Engineer: A tyrosine stands out among the greasy and charged side chains on this target's helices. The target is a reverse transcriptase zinc-binding domain-containing protein from Dreissena polymorpha, and the binder is a 75-residue minibinder.

Target: MPYKATIESTLRNFQYKYIHRIIATNKYLFKCKLSNSNLCDFCSENIETIEHLFGECKHIQPIWNQLISFLEQHQLNVKLSFLNVSFGINSMVILMKYFILNMKYKKQVPNFNCFVHSLKLKIQIEKEIALSNDTLQIFEQKMESD

Starting binder: NLEEEEKELDKDMEKMEKILDKAFGKDASPEEKKKGAKELGEILRKIKNPYFREFAANNVIFMIQLRMDEKEEEQ

Predicted starting complex, target first:
């Protein structure tokens, strides 16, 4: 438990730092004169800060509540990876944040059903990468789809 | 030692970002794309900590999605 809890805390802190390094929120883009608006892509009502995008937005809060309910139903031990590692709550939090980032870049309002579909796609992509079989078929297929 | 593993994770993620930029760049040949995909797999397989390996794999998926979305916006 202490070792696993330490890893989970380390990865949460790492993701926090990583997201702040790579994300260009509308608050930032507006300040740099690269966008005409600093408002959230999801609600269009509040300044899009990182805190708003991942937590405060009225469209985001219900998704977190649905995630909590989902984890309670599955006893907090959902397998999320072909790699056969279960992180429980921490892994689901990390995956939800990546999902929210993807939806921001797509400029689509996220919902929980789409998150569940993204998990299924993630698992399939990991299988195609085939870390257990040392193949990268999903990347080769995508690169050669024409 | 988690601190050392975290430093290696950051280094690996930077390597993979550069590979993705090259493999999915405008001028990337089919062979560069194939080589990039193989290099990503090698980096991911060498990550010893399975929690860090899954985190890195999730990042790769995110970066692929981002690059695909950028192509759609140009249309």
């Amino acid at each position: 438990m202490p070792y696993k809890a330490t890893i989970e805390s380390t990865l949460r802190n790492f993701q926090y730092k990583y997201i702040h390094r790579i994300i260009a929120t509308n608050k930032y883009l507006f300040k740099c004169k690269l966008s005409n608006s600093n408002l959230c892509d999801f609600c269009s009502e509040n300044i899009e800060t990182i805190e708003h995008l991942f937590g405060e937005c009225k469209h985001i809060q219900p998704i977190w509540n649905q995630l909590i309910s989902f984890l309670e139903q599955h006893q907090l031990n959902v397998k999320l990876s072909f790699l056969n590692v279960s992180f429980g709550i921490n892994s689901m939090v990390i995956l939800m944040k990546y999902f929210i980032l993807n939806m921001k870049y797509k400029k689509q309002v996220p919902n929980f059903n789409c998150f569940v579909h993204s998990l299924k796609l993630k698992i399939q992509i990991e299988k195609e990468i085939a870390l257990s079989n040392d193949t990268l078929q999903i990347f080769e297929q995508k690169m050669e789809s024409d | 030692n988690l601190e050392e593993e975290e430093k290696e994770l950051d280094k690996d993620m930077e390597k993979m970002e550069k590979i993705l930029d090259k493999a999915f760049g405008k001028d990337a040949s089919p062979e560069e794309k194939k080589k990039g995909a193989k290099e990503l797999g090698e980096i991911l397989r060498k990550i010893k900590n399975p929690y860090f390996r899954e985190f890195a794999a999730n990042n790769v998926i995110f970066m692929i999605q981002l690059r695909m979305d950028e192509k759609e916006e140009e249309q």

Analyst: Every structure and outcome here reflects a computed view of the interface, not a laboratory measurement. The starting binder, our baseline, has no reliable placement on the target.

Engineer: What's the predicted outcome of binder edits p.Glu39Arg in helix 2 and p.Arg53Ala in helix 3?

Analyst: Neither original residue has known partners. Predicted binding falls. One charge is reversed and another removed, but the binder remains unplaced, so no contact explains it.

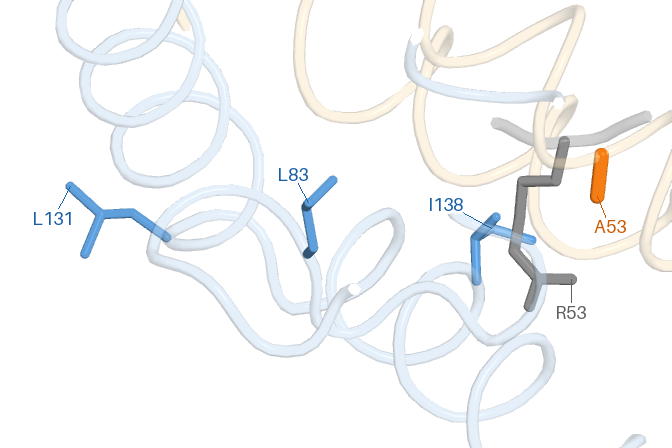
The p.Arg53Ala edit, old side chain gray and new orange, with target Leu83, Leu131 and Ile138 in blue. Here and below, any dashes link polar atoms that lie close in one sampled model; a bond that most other predictions lack is treated as absent in the text.

Engineer: Is the effect of p.Phe55Tyr with p.Ile64Val, both in helix 3, positive, negative or null?

Analyst: Their starting contacts are unknown too. The predicted effect is negative. Adding a hydroxyl and trimming a methyl leaves the placement unresolved.

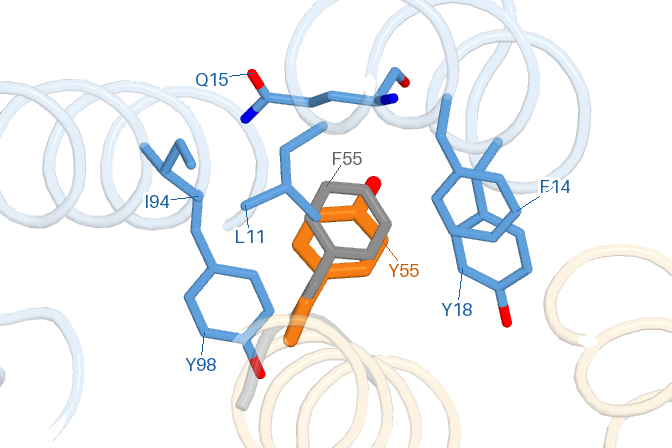
The p.Phe55Tyr edit with target Phe14, Tyr18 and Tyr98.

Engineer: Is p.Leu2Lys in helix 1 with p.Tyr51Lys in helix 3 an improvement?

Analyst: Neither old side chain has a dependable contact. No, it's a predicted step backward, still without a pose. Replacing hydrophobic surface with charge may remove useful packing.

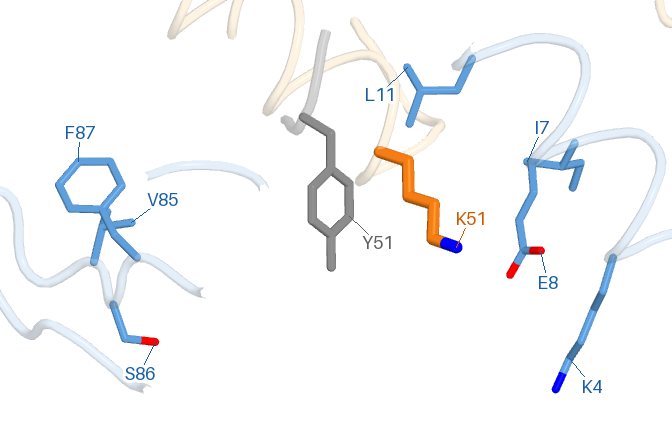
The p.Tyr51Lys edit with target Ile7, Leu11 and Val85.

Engineer: Suppose helix 3 carries p.Glu54Lys and p.Asn58Leu. Is the binder poorer?

Analyst: What these polar residues touch is undetermined. Yes, it's modelled as poorer. With no trustworthy pose, the charge reversal and the lost amide are both possible causes.

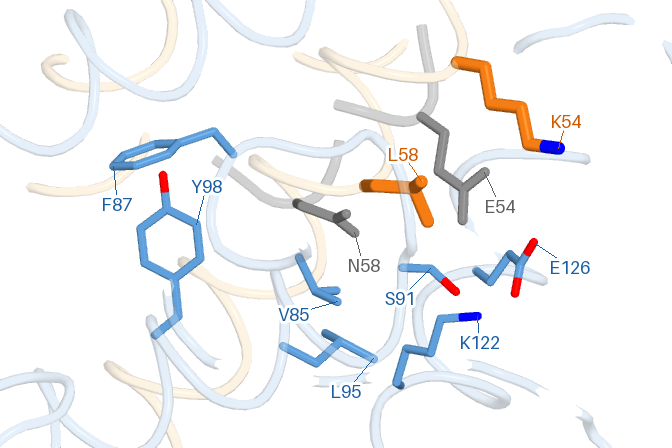
The p.Glu54Lys and p.Asn58Leu edits with target Ser91, Tyr98 and Lys122.

Engineer: What comes of combining p.Arg53Ala and p.Glu54Lys?

Analyst: These neighbours have no established partners. Expected binding drops, and the binder stays unplaced. Both edits again appear in company, so neither is isolated.

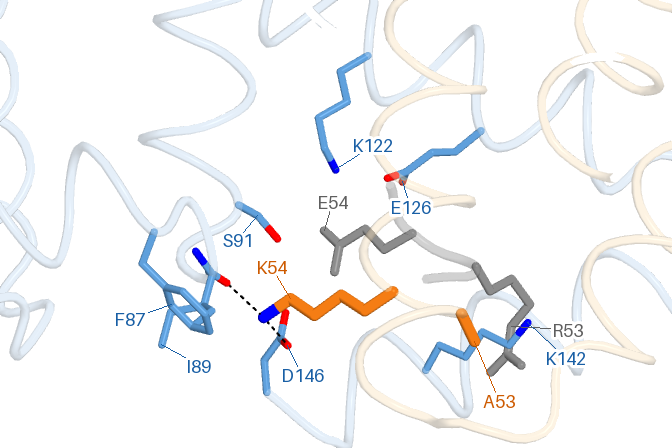
The p.Arg53Ala and p.Glu54Lys edits with target Ser91, Lys122 and Glu126.

Engineer: Which way does p.Lys34Val in helix 2 with p.Arg53Ile move affinity?

Analyst: Neither positive side chain has an assigned contact. The computed effect is negative. Branched hydrophobic replacements yield no convincing pose, leaving the cause open.

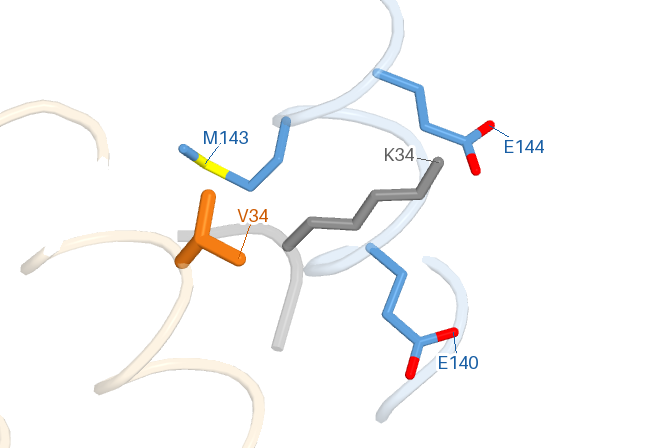
The p.Lys34Val edit with target Glu140, Met143 and Glu144.

Engineer: Does p.Ala23Ser in helix 1 with p.Gly41Ala in helix 2 beat the baseline?

Analyst: Both small residues lack known contacts. No, predicted binding is weaker. Alanine generally suits helices better than glycine or serine, but there's still no interface to interpret.

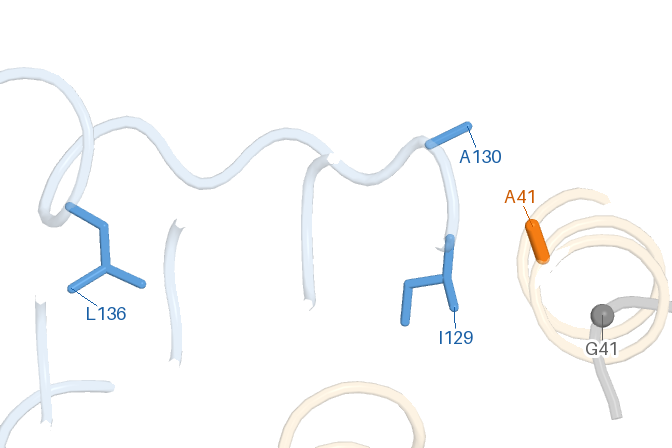
The p.Gly41Ala edit with target Ile129, Ala130 and Leu136.

Engineer: Would p.Leu9Glu in helix 1 with p.Glu54Ala make a poorer binder?

Analyst: Again, the original partners are uncertain. Yes, a poorer one is predicted, with no settled pose. Every variant replacing binder Glu54 has declined, which hints that its acid matters.

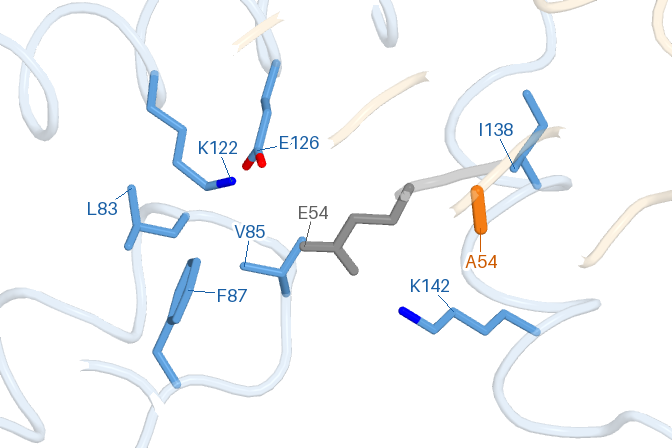
The p.Glu54Ala edit with target Phe87, Lys122 and Glu126.

Engineer: What's the outcome of p.Leu9Phe with p.Ala37Phe in helix 2?

Analyst: Neither starts with a defined contact. Predicted binding improves, and a credible pose appears. Binder Phe9 rests against target Phe14 and Tyr18, while binder Phe37 meets target Glu128 and Ile129. The rings plausibly anchor separate patches, though their contributions can't be separated. Both enter the baseline.

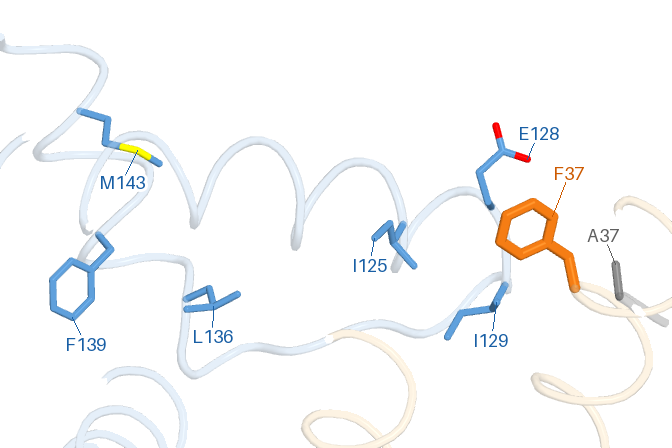
The p.Ala37Phe edit with target Ile125, Glu128 and Ile129.

Engineer: Is p.Phe55Pro with p.Ile64Phe positive, negative or null?

Analyst: Binder Phe55 nestles among target Phe14, Gln15, Tyr18, Ile19 and Ile94, and binder Ile64 touches target Ile125. The prediction is strongly negative, and the pose is lost. Proline removes a well-packed ring and disrupts helical hydrogen bonding, a likely cause, though Phe64 could also crowd the interface.

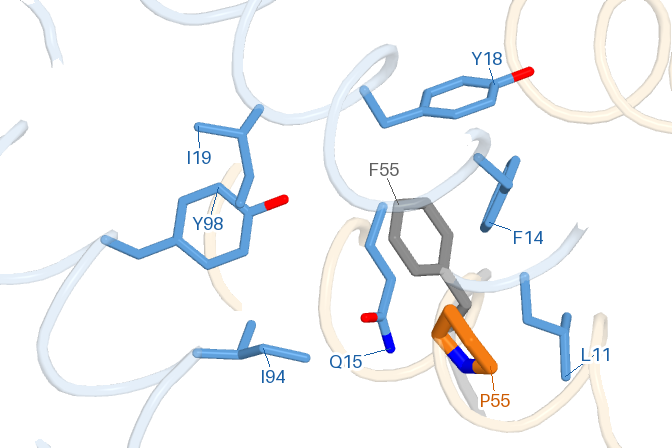
The p.Phe55Pro edit with target Phe14, Gln15, Tyr18 and Ile94.

Engineer: Is p.Asp10Phe in helix 1 with p.Phe52Trp in helix 3 an improvement?

Analyst: Binder Asp10 forms a salt bridge with target Lys17 and a hydrogen bond with Tyr18. Binder Phe52 lies against target Ile7, Thr10 and Phe14. No, it's a large predicted step backward, with no reliable placement. Phenylalanine can't make aspartate's polar bonds, and tryptophan may be too bulky.

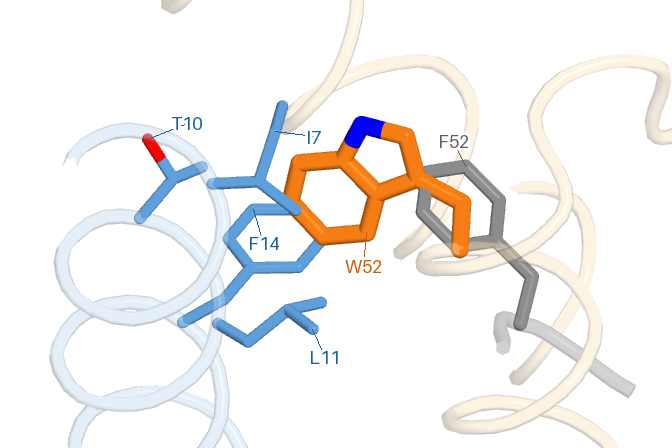
The p.Phe52Trp edit with target Ile7, Thr10 and Phe14.

Engineer: Suppose we have p.Glu5Trp in helix 1 and p.Phe52Val. Is binding poorer?

Analyst: Binder Glu5 only grazes target Tyr3, while binder Phe52 covers the patch just described. Yes, it's modelled as much poorer, and the pose dissolves. Larger and smaller replacements at 52 both accompany losses, suggesting phenylalanine fits well, although neither comes alone.

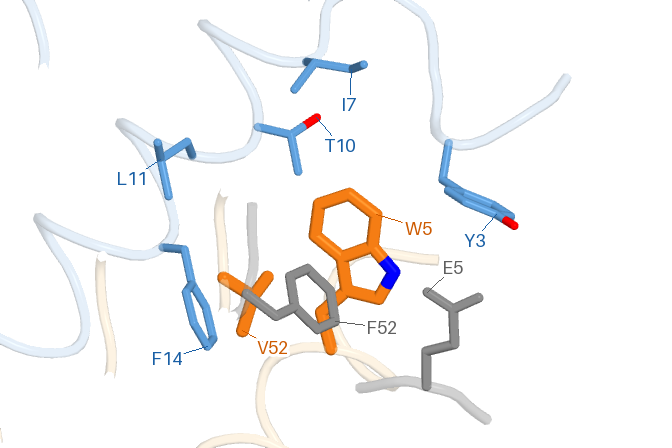
The p.Glu5Trp and p.Phe52Val edits with target Tyr3, Ile7 and Phe14.

Engineer: What results from p.Glu6Ala in helix 1 and p.Ile61Val in helix 3?

Analyst: Binder Glu6 touches target Thr10, and binder Ile61 contacts target Lys122, Ile125 and Glu126. Predicted binding improves greatly. Ala6 now meets target Phe14, and Val61 settles among target Leu95, Ser118, Leu121 and Lys122. Binder Leu44 reaches target Ile129, and binder Glu54 gains a salt bridge to target Lys122, albeit near the like-charged Glu126. Binder Phe37 loses its Glu128 and Ile129 contacts. Smaller side chains may let the helices seat better. Both edits carry forward.

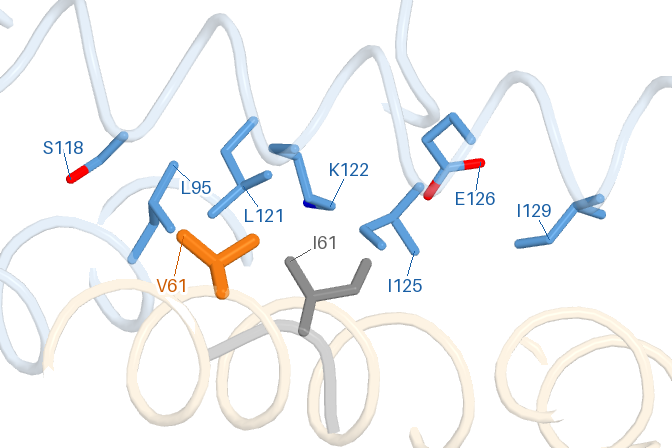
The p.Ile61Val edit with target Leu95, Ser118, Leu121 and Lys122.

Engineer: Which way does p.Val61Ile with p.Gln65Leu in helix 3 go?

Analyst: Binder Val61 occupies that pocket, and binder Gln65 hydrogen-bonds to target Ser118 while touching Leu121. The computed effect is sharply negative. The pose shifts, with Ile61 back at its earlier partners and Leu65 against target Leu121 and Ile125. Binder Glu54 loses its salt bridge, and new contacts, including one between binder Glu17 and target Arg21, don't compensate. Extra bulk or the missing hydrogen bond could be responsible.

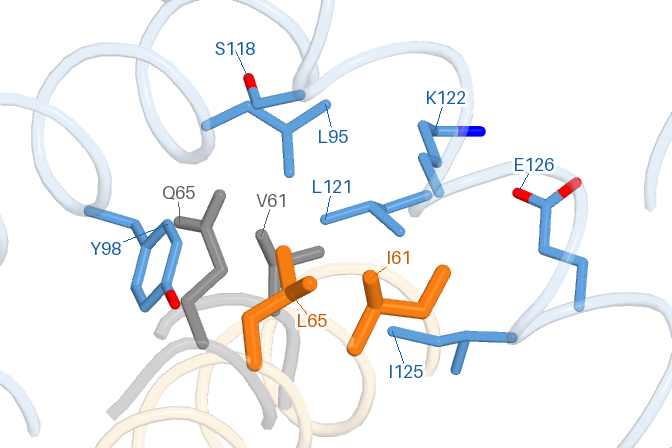
The p.Val61Ile and p.Gln65Leu edits with target Ser118, Leu121 and Ile125.

Engineer: Does p.Gly41Ile with p.Ala57Ile in helix 3 beat the baseline?

Analyst: Binder Gly41 scarcely reaches target Glu128, and binder Ala57 touches target Lys122. Yes, it's a predicted improvement. Ile41 presses against target Glu128 and Ile129, while Ile57 spans target Lys122, Ile125 and Ile129. Binder Phe37 regains target Glu128, binder Glu42 hydrogen-bonds to target Ser132, and binder Arg45 touches target Asn133. Together the isoleucines probably fill gaps along this helix. Both join the baseline.

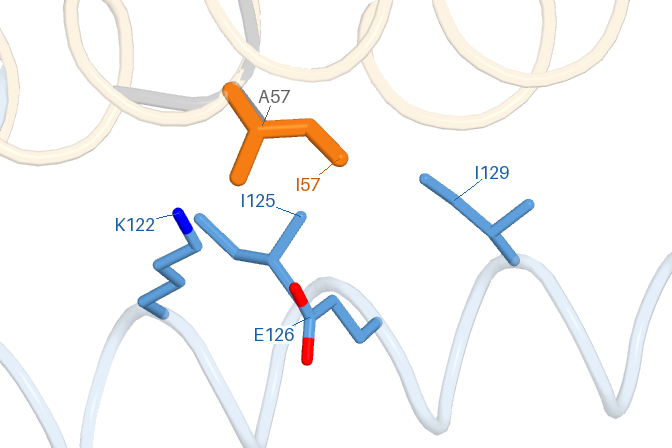
The p.Ala57Ile edit with target Lys122, Ile125 and Ile129.

Engineer: Would p.Glu42Asp in helix 2 with p.Val61Ala make the binder poorer?

Analyst: Binder Glu42 holds target Ser132, and Val61 sits in its pocket. Yes, far poorer in the prediction, with no dependable pose. Aspartate may not reach the serine, and alanine may underfill the pocket. Valine seems the best size tried, though every comparison includes another edit.

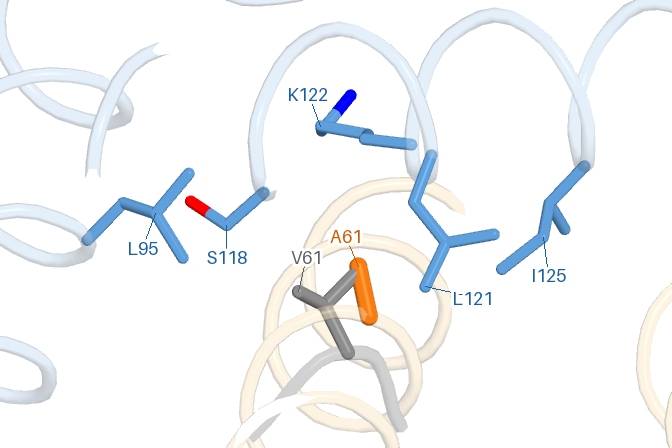
The p.Val61Ala edit with target Leu95, Ser118 and Leu121.

Engineer: What's the outcome of p.Leu2Ile with p.Leu44Gly in helix 2?

Analyst: Binder Leu2 touches target Ala5, Thr6 and Ile7, and binder Leu44 leans on target Ile129. Predicted binding drops steeply. Ile2 trades target Ala5 for Tyr3, while Gly44 keeps no stable contact. Despite small gains elsewhere, binder Phe9, Glu42 and Arg45 lose target Tyr18, Ser132 and Ile129, respectively. Glycine is the likelier culprit, since it removes packing and can loosen a helix.

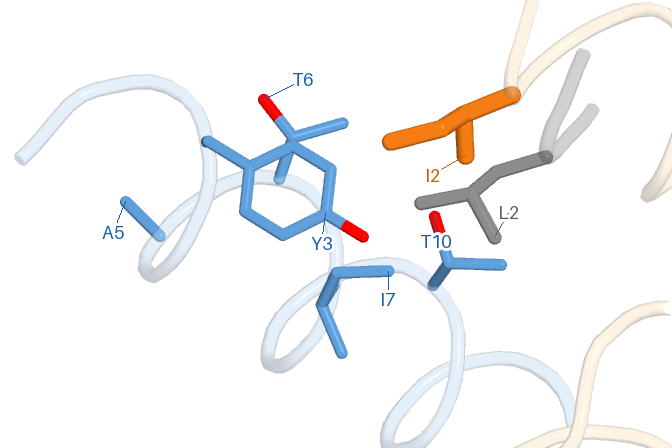
The p.Leu2Ile edit with target Tyr3, Ala5, Thr6 and Ile7.

Engineer: Which design comes out best?

Analyst: The baseline carrying p.Glu6Ala, p.Leu9Phe, p.Ala37Phe, p.Gly41Ile, p.Ala57Ile and p.Ile61Val. It's predicted to bind far better than the start, with a confidently modelled interface.

Final binder: NLEEEAKEFDKDMEKMEKILDKAFGKDASPEEKKKGFKELIEILRKIKNPYFREFAINNVVFMIQLRMDEKEEEQ

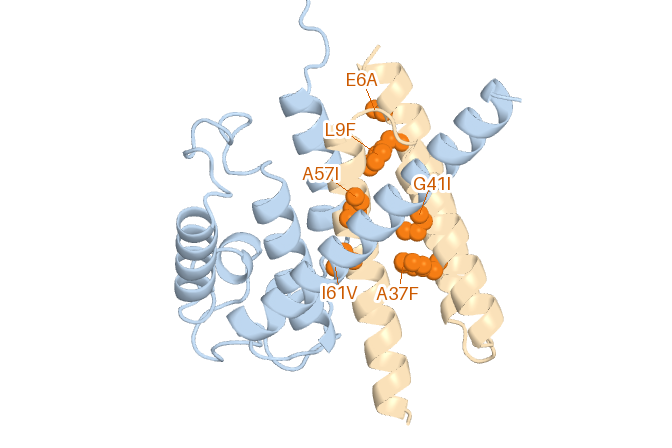
The final complex, target pale blue and binder pale orange, with side chains that differ from the start as orange spheres.

Engineer: So what does this target want?

Analyst: The predictions favor hydrophobic packing on two patches. Around target Ile7, Phe14, Tyr18 and Tyr98, they favor aromatic binder residues at 9, 51, 52, 55 and 62, with a small alanine at 6. Along target Leu121, Ile125 and Ile129, they favor binder Phe37, Ile41, Leu44 and Ile57, with a compact valine at 61.

Polar partners complete the modelled interface. Binder Asp10, Glu54 and Asp69 pair with target Lys17, Lys122 and Lys106, respectively, and binder Glu42, Asn58 and Gln65 hydrogen-bond to target Ser132, Ser91 and Ser118.

The predictions discourage proline or glycine at packed helical positions, resizing binder Phe52 or Val61, and trading those polar partners for grease. Since every variant pairs edits, the advice on any single position remains an inference.